# A nanobody on a helix and a strand: replacements at the interface, step by step

The surface that matters here is a helical face of a DUF3303 domain-containing protein from Archaea, together with a short stretch of neighbouring strand. The binder that covered it was a nanobody, a single antibody domain with three variable loops, CDR1 to CDR3. Structures and outcomes alike were computed, judged in silico by how a model rated the interface, and nothing was measured.

Target sequence: MLVMQAVKHPADLCPAYNEKYRAMTVEWYEKIEQLASKHGVKFLGSYSDHMAHIVFALYDTPSMDSLLKMFAEPEMSAPLAFCKGRVFPVYDHKTTLSMIKK

Starting binder sequence: EVQLVESGGGLVQPGGSLRLSCTASGMGSGIDQMGWYRQAPGNQRELAATISDSGNTLYADSVKGRFTISRDKNTVYLQMNSLKPEDTAVYYCHLLLLDRGGELSQYWGQGTQVTVSS

Structure prediction before any mutation:
């Protein structure tokens, strides 16, 4: 199942200006593919909106349980100290088109 | 709001046992996972064991067969048997919560010391 994670940080806690949060963010980017695969989760990509201070990450996971196990890794959960995250299922456009054409 | 209350740490001899407990309060509805992480001096914090609200467990290889995680509603237990000096660490309760609105949050306990020494 495809799942989107959206994380937002306040502008005054941005990793660009805070060395502690920068280090957490760097470790997240460096470890995400390995730690996802450890739990059977496929990391499909991450995309940043620098103006809004939002990072999007897309996963293909066998279950929400597998995804939560991946998020529980210290390197994956550390940014929650300064970010707020939302996690929600998403559908590719072909799936959506098939659903609405019925 | 969300609070984690830990207990059960202490000093034991090698081969001994301890049982840790952690109670989460102030949680809303949603999906959650609770567990125990540990950090020895000079090491990074590492996973010991987790259990989801549906009862699915995960253990680090270093504790398999010796530690058992269990859960009764919002209270998680870690039964630690056949303790070794390398199990000496601060043990932290961890809660990962995905609420109904899709917000992901985490909470940590203050940590409890486990010391295995003769």
């Amino acid at each position: 199942m495809l799942v989107m994670q959206a994380v937002k940080h306040p502008a005054d806690l941005c990793p660009a200006y805070n060395e502690k949060y920068r280090a957490m963010t760097v470790e997240w980017y460096e470890k995400i593919e390995q730690l996802a695969s450890k739990h059977g989760v496929k990391f499909l990509g991450s995309y940043s909106d620098h103006m809004a201070h939002i990072v999007f990450a897309l996963y293909d996971t066998p279950s929400m349980d597998s995804l939560l196990k991946m998020f529980a890794e210290p390197e994956m959960s550390a940014p929650l100290a300064f970010c707020k995250g939302r996690v929600f299922p998403v559908y590719d456009h072909k799936t959506t088109l098939s659903m609405i054409k019925k | 709001e969300v609070q984690l209350v830990e207990s059960g740490g202490g000093l034991v001899q090698p081969g001994g046992s301890l049982r840790l407990s952690c109670t989460a309060s102030g949680m809303g509805s949603g999906i959650d996972q609770m567990g125990w992480y540990r950090q020895a001096p000079g090491n990074q914090r590492e996973l010991a064991a987790t259990i989801s609200d549906s009862g699915n467990t995960l253990y680090a290889d270093s504790v398999k067969g010796r530690f058992t995680i269990s859960r009764d509603k919002n209270t998680v237990y870690l039964q630690m048997n056949s303790l070794k000096p390398e199990d000496t660490a601060v043990y932290y309760c961890h809660l990962l919560l995905l609420d109904r609105g899709g917000e992901l949050s985490q909470y940590w306990g203050q940590g409890t010391q486990v010391t295995v020494s003769s």

Residues are numbered sequentially along each chain, not by an antibody scheme.

In the starting design, the binder's CDR1 residues I31 and Q33 packed on the target's L68 and K69. From CDR2, S52 and N56 hydrogen-bonded to the target's D65, while L58 packed on K69. CDR3 did the most: L96 lay against L68, F71 and A72, L98 against V87, and L104 against F71 and V87. The backbones of G101, G102 and L104 hydrogen-bonded along the target strand at R86, V87 and G85, and Q106 reached S77 and L80. The framework residue Y37 contacted A72 and P74.

Each step below tested replacements on the best design so far.

## Step 1: L98→I + S105→N + Q106→K

Engineered into the best design so far, these three CDR3 replacements were predicted to loosen binding to the target, so they were dropped. L98 had packed on the target's V87, S105 had only grazed L80, and Q106 had hydrogen-bonded to S77 while packing on S77 and L80. The model gave no trustworthy placement for the new side chains. Losing Q106's contacts may have contributed, but the three effects could not be separated.

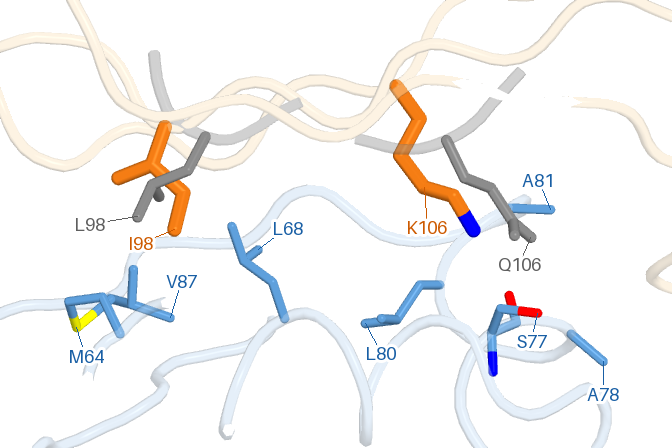
Close-up of binder replacements L98→I and Q106→K near target residues L68, S77, L80 and V87, with old side chains gray, new ones orange and target residues blue. Throughout, dashed lines are the polar contacts of just the one model drawn; the text follows the consensus of the predictions, so the two can differ.

## Step 2: S52→E

Carrying S52→E, the binder was probably weaker than the best design so far, which stayed in place. S52, in CDR2, had hydrogen-bonded to the target's D65. Glutamate brought a negative charge towards that acid, so repulsion is a likely reason, although the new side chain's position was uncertain.

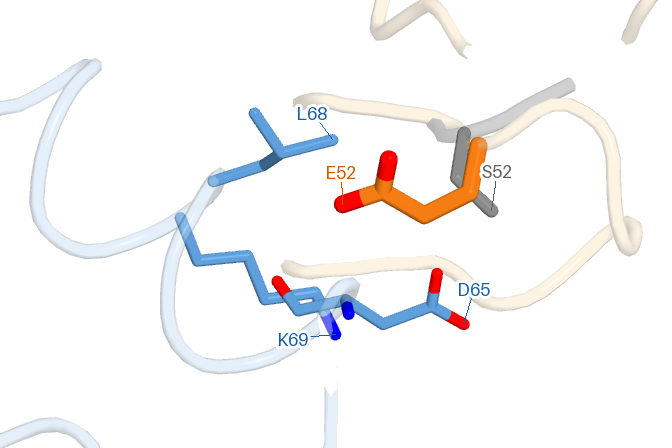
Close-up of binder replacement S52→E near target residues D65, L68 and K69.

## Step 3: S52→K + G102→D + E103→H

This set of changes was predicted to hurt binding, and it was not carried forward. S52 had bonded to the target's D65, G102 had paired backbone to backbone with V87, and E103 had sat loosely near K84, G85 and R86. Lysine's positive charge might have been expected to suit D65, yet the set still lost. One possible reason is that a side chain at G102 disturbed the backbone pairing. With no reliable pose, that remained a suspicion.

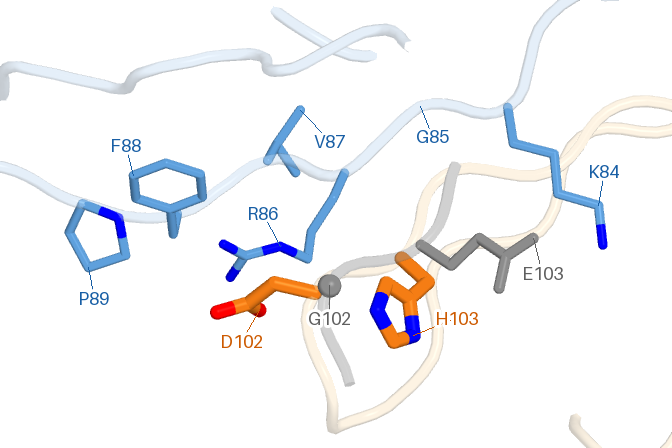
Close-up of binder replacements G102→D and E103→H near target residues K84, G85, R86 and V87.

## Step 4: Q33→A + N56→T

It was Q33→A + N56→T whose consequences were examined next: predicted binding held about level, and the best design so far was kept. In CDR1, Q33 had packed on the target's K69, whereas A33 packed on L68. In CDR2, N56 had bonded to and packed on D65, whereas T56 did both with K69 instead. The framework residue L47 gained packing on P74, while L58 lost K69. The gains and losses may simply have balanced.

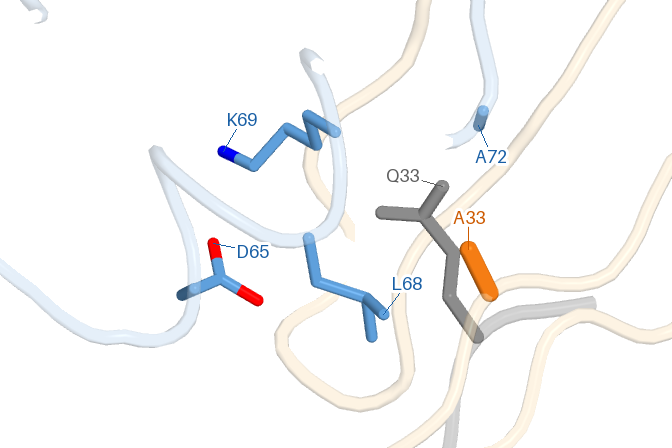
Close-up of binder replacement Q33→A near target residues D65, L68, K69 and A72.

## Step 5: L58→I + S105→V + Q106→L

The flag on this trio was a possible affinity loss, a plain one by prediction, and the design was set aside. L58 had packed on the target's K69, S105 had barely met L80, and Q106 had bonded to S77. A leucine side chain cannot hydrogen-bond, so losing the link to S77 is a reasonable partial explanation. The new poses were unclear, and no single replacement could be blamed.

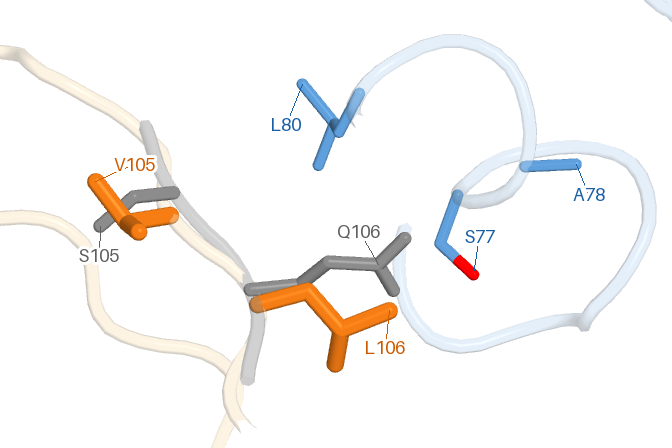
Close-up of binder replacements S105→V and Q106→L near target residues S77, A78 and L80.

## Step 6: S54→D

Engineered into the best design so far, S54→D was predicted to preserve binding to the target at about the same level, and it was not adopted. S54, in CDR2, had only brushed the target's D65. Placing an acid near another acid looks unfavorable on paper, but the original contact was slight, which may be why little changed. The model was unsure where D54 sat.

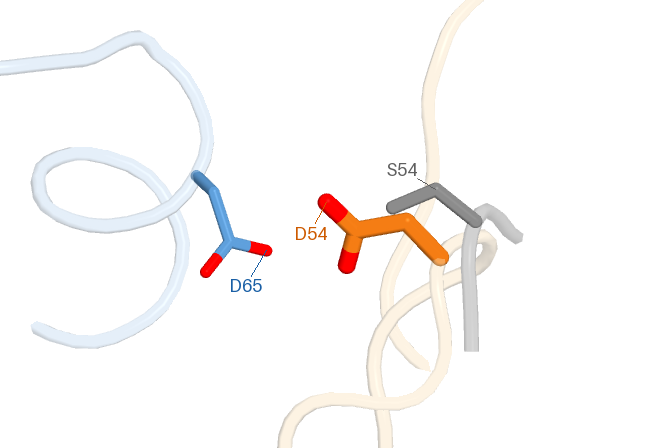
Close-up of binder replacement S54→D near target residue D65.

## Step 7: L96→Y + G102→D + S105→I

Carrying these three CDR3 replacements, the binder was probably weaker than the best design so far, which remained unchanged. L96 had packed on the target's L68, F71 and A72, G102 had paired with the backbone of V87, and S105 had made only marginal contact with L80. Tyrosine is bulkier than leucine and may have fitted poorly, but G102→D was present too. Without a dependable pose, the contacts did not settle the matter.

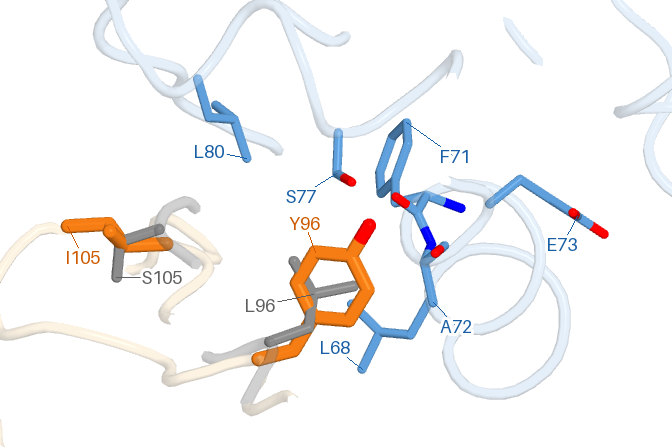
Close-up of binder replacements L96→Y and S105→I, laid onto the earlier design's pose, near target residues L68, F71, A72 and L80.

## Step 8: S54→Q + G101→A

The S54→Q + G101→A change was predicted to be neutral for binding, and the best design so far stood. Q54 made no lasting contact with the target, where S54 had made only a faint one with D65. In CDR3, A101 kept the backbone hydrogen bond to the target's R86 that G101 had made. That bond does not depend on the side chain, which fits the small effect of adding a methyl group.

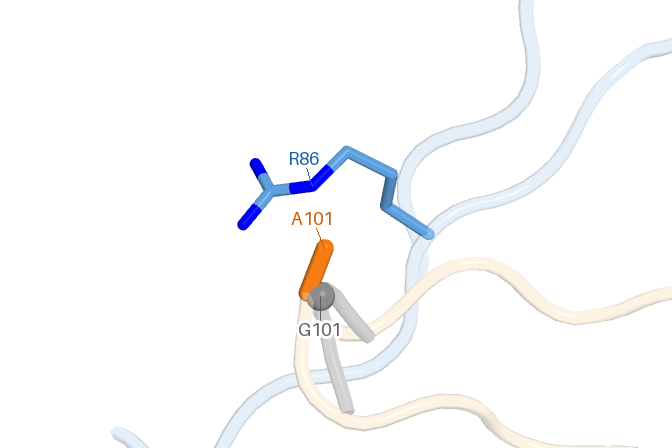
Close-up of binder replacement G101→A near target residue R86.

## Step 9: S52→R + L98→Y

It was S52→R + L98→Y whose consequences came next: predicted binding worsened, and neither replacement was kept. S52 had hydrogen-bonded to the target's D65, and L98 had packed on V87. Both newcomers were much larger than the residues they replaced, so crowding is a plausible cause. Neither could be placed with confidence, and their shares of the loss stayed unknown.

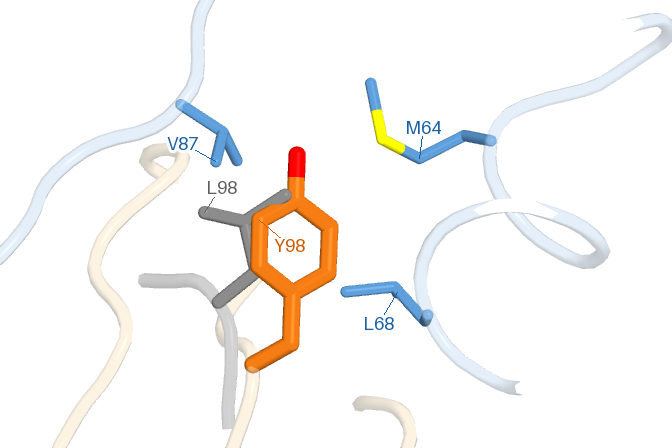
Close-up of binder replacement L98→Y near target residues M64, L68 and V87.

## Step 10: Q33→I + N56→S + L58→Y

The flag on this trio was a possible affinity gain, and a large one by prediction; it became the best design so far. I33 packed on the target's L68 as well as K69, where Q33 had touched K69 alone. S56 kept its packing on D65 but now hydrogen-bonded to K69. Y58 exchanged packing on K69 for a hydrogen bond to K38 and packing on K38 and H39. L47 also gained P74, while L96 lost L68. Greasy I33 against L68 and a tyrosine able both to pack and to hydrogen-bond may explain the gain, though the three were not tested apart.

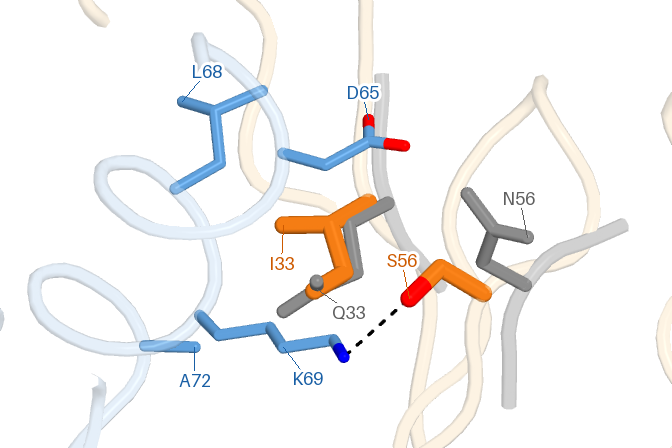
Close-up of binder replacements Q33→I and N56→S near target residues D65, L68, K69 and A72.

## Step 11: T57→P + L98→I

Engineered into the new best design, T57→P + L98→I was predicted to tighten binding further, and both replacements were carried forward. P57 kept the backbone hydrogen bond to the target's K69 that T57 had made. I98 held on to V87 and added L68, so extra nonpolar contact is one likely contributor. Nearby, Y58 swapped packing on K38 for K69, and L104 gained G85. The pair's credit could not be divided.

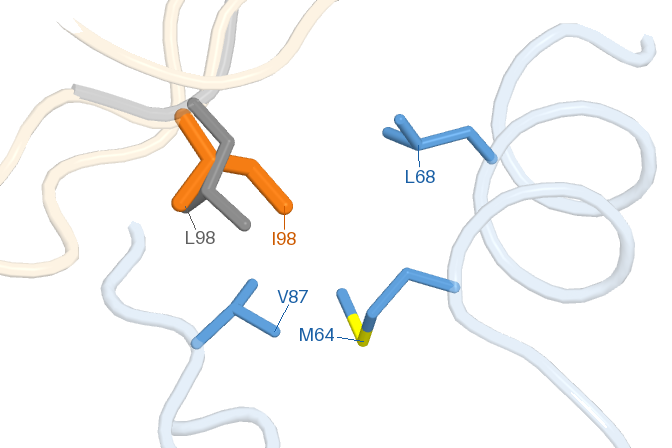
Close-up of binder replacement L98→I near target residues M64, L68 and V87.

## Step 12: S54→P + E103→R + L104→V

Carrying this set, the binder was probably weaker than the best design so far, which was retained. S54 had by then formed a hydrogen bond to the target's D65, and P54 lost it. R103 packed on R86 but placed two positive charges close together. V104 kept its backbone bond to G85 but no longer reached F71. The like charges are a plausible cost, shared with the other changes to an unknown degree.

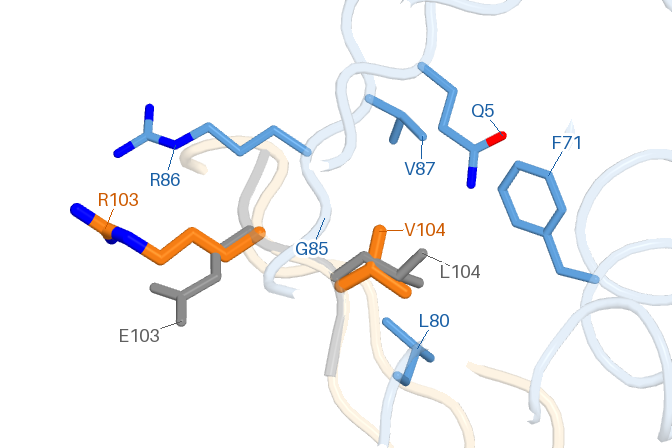
Close-up of binder replacements E103→R and L104→V near target residues F71, L80, G85, R86 and V87.

## Step 13: D53→N

The D53→N change was predicted to be neutral for binding, and D53 stayed. This CDR2 aspartate sat near the target's D65, acid beside acid. Asparagine removed the charge but made no steady contact of its own, so any relief from repulsion was probably small.

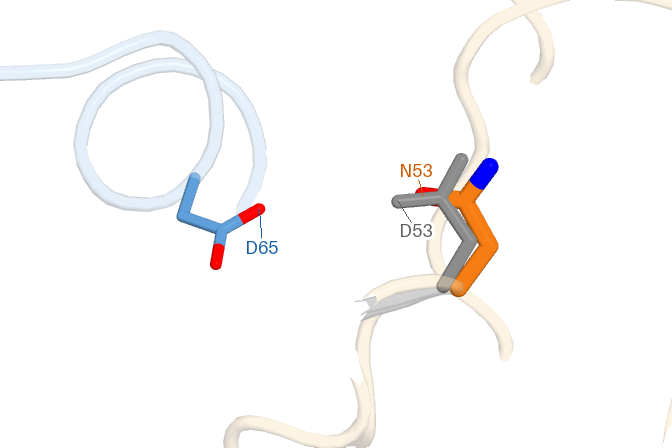
Close-up of binder replacement D53→N near target residue D65.

## Step 14: D32→S + S54→V + L104→S

It was D32→S + S54→V + L104→S whose consequences followed: predicted binding worsened greatly, and the set was rejected. D32 had scarcely met the target's L68, S54 had bonded to D65, and L104 had packed on F71, L80, G85 and V87. Swapping that leucine for a small, polar serine probably cost nonpolar contact. Valine at 54 also could not hydrogen-bond through its side chain, so the blame may be shared.

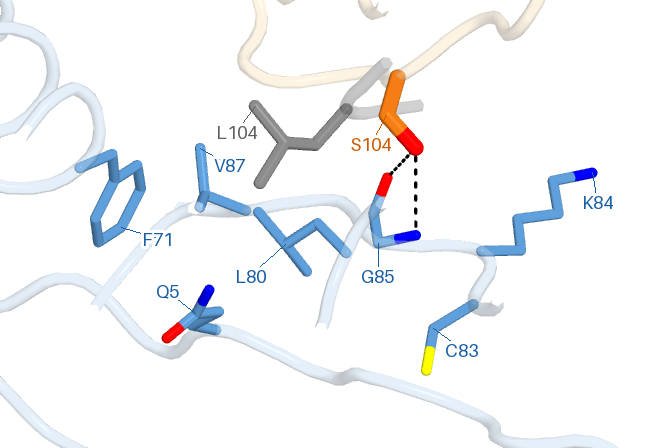
Close-up of binder replacement L104→S near target residues F71, L80, G85 and V87.

## Step 15: L96→E + I98→T + G102→A

The flag on this CDR3 trio was a possible affinity loss, a severe one by prediction, and the best design so far survived. L96 had packed on the target's F71, I98 on L68 and V87, and G102 had paired with the backbone of V87. A charged glutamate suits a nonpolar neighbour like F71 badly, which is one likely reason. No firm pose emerged to apportion the damage.

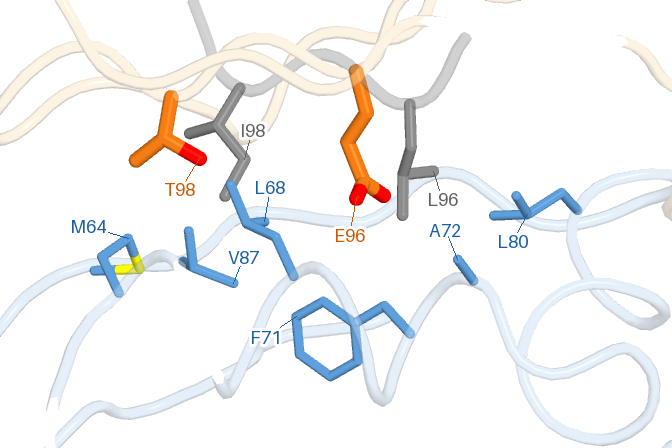
Close-up of binder replacements L96→E and I98→T near target residues L68, F71, A72 and V87.

## Step 16: I33→F + D53→N + G102→D

Engineered into the best design so far, this trio was predicted to loosen binding severely, and it was discarded. I33 had packed on the target's L68 and K69, D53 had sat near D65, and G102 had paired with V87. Since D53→N had been neutral alone, suspicion falls on the bulkier F33, on D102, or on both. The uncertain pose could not decide between them.

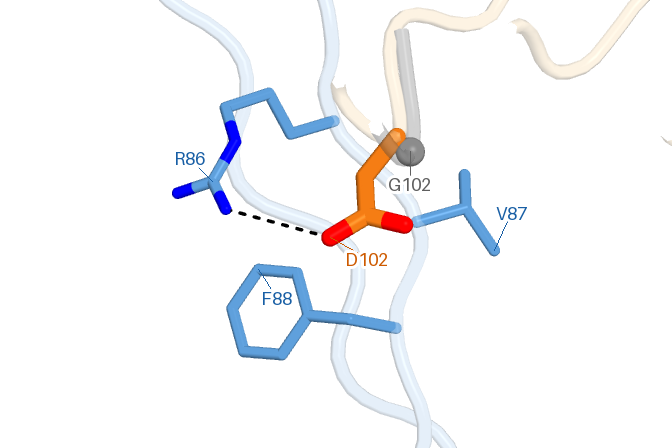
Close-up of binder replacement G102→D near target residues R86, V87 and F88.

## Step 17: L104→I

Carrying L104→I, the binder was probably no different from the best design so far, and L104 was kept. Isoleucine preserved the packing on the target's L80, G85 and V87 and the backbone pairing with G85. It lost F71 and gained R86. Similar size and greasiness probably account for the even result.

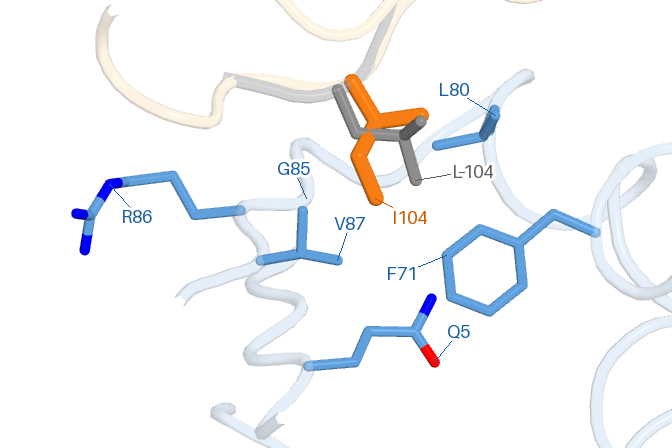
Close-up of binder replacement L104→I near target residues F71, L80, G85, R86 and V87.

## Step 18: I31→H

The I31→H change was predicted to be neutral for binding, so CDR1 stayed as it was. I31 had packed on the target's M64 and L68, while H31 kept only M64. The lost contact would suggest some cost, but none was predicted, and the contacts do not explain why.

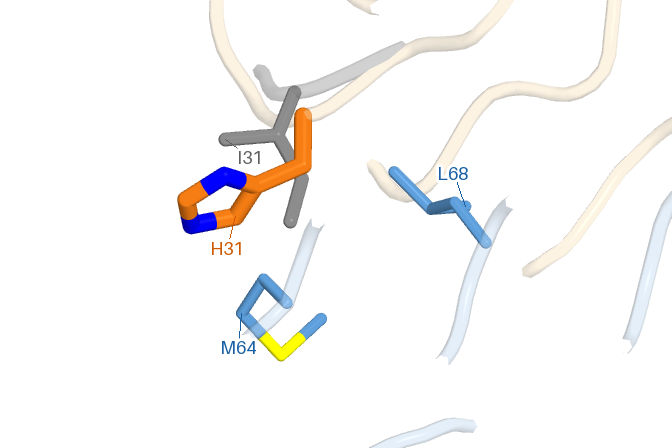
Close-up of binder replacement I31→H near target residues M64 and L68.

## Step 19: S52→T

It was S52→T whose consequences were examined here: predicted binding improved, and the replacement was carried forward. T52 kept the hydrogen bond to the target's D65 and added packing on D65 and K69. Threonine retains serine's hydroxyl and adds a methyl group, which fits both observations. I33 also gained A72, while L104 lost F71.

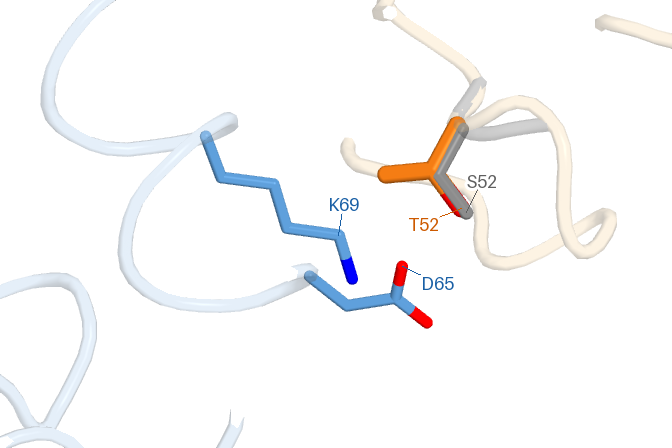
Close-up of binder replacement S52→T near target residues D65 and K69.

## The overall best design

The best design overall was the one from step 19, predicted to bind far better than the start. It carried Q33→I, S52→T, N56→S, T57→P, L58→Y and L98→I.

Final binder sequence: EVQLVESGGGLVQPGGSLRLSCTASGMGSGIDIMGWYRQAPGNQRELAATITDSGSPYYADSVKGRFTISRDKNTVYLQMNSLKPEDTAVYYCHLLLIDRGGELSQYWGQGTQVTVSS

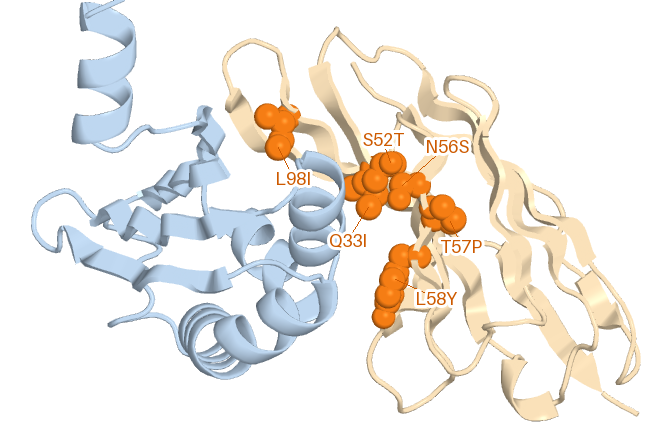
The whole final complex, with the target pale blue, the binder pale orange, and the side chains that differ from the start shown as orange spheres.

## What this target wants from a binder

The predictions favor nonpolar side chains over the target's L68, F71, L80 and V87. Binder positions 33, 96, 98 and 104 supply them. Isoleucine served at 33 and 98, and leucine or isoleucine at 104. Tyrosine at 98 and polar or charged residues at 96, 98 and 104 appeared only in losing sets.

Around D65 and K69, they favor small hydroxyl side chains. Threonine at 52 was the clearest gain, because it was tested alone, while glutamate there was a loss. Lysine and arginine at 52 also lost, though in company. Serine at 56 and tyrosine at 58 arrived together in a winning set, so their separate worth is unproven.

Along the strand at G85 to V87, they favor leaving G102 alone: every set that changed it lost, although never in isolation. Q106 also looks worth keeping, with the same doubt. Positions 31 and 53 tolerated the single changes tried. The things to avoid are an acid at 52, bulk at 98, and a positive charge at 103 facing R86, the last two being cautions drawn from combined replacements.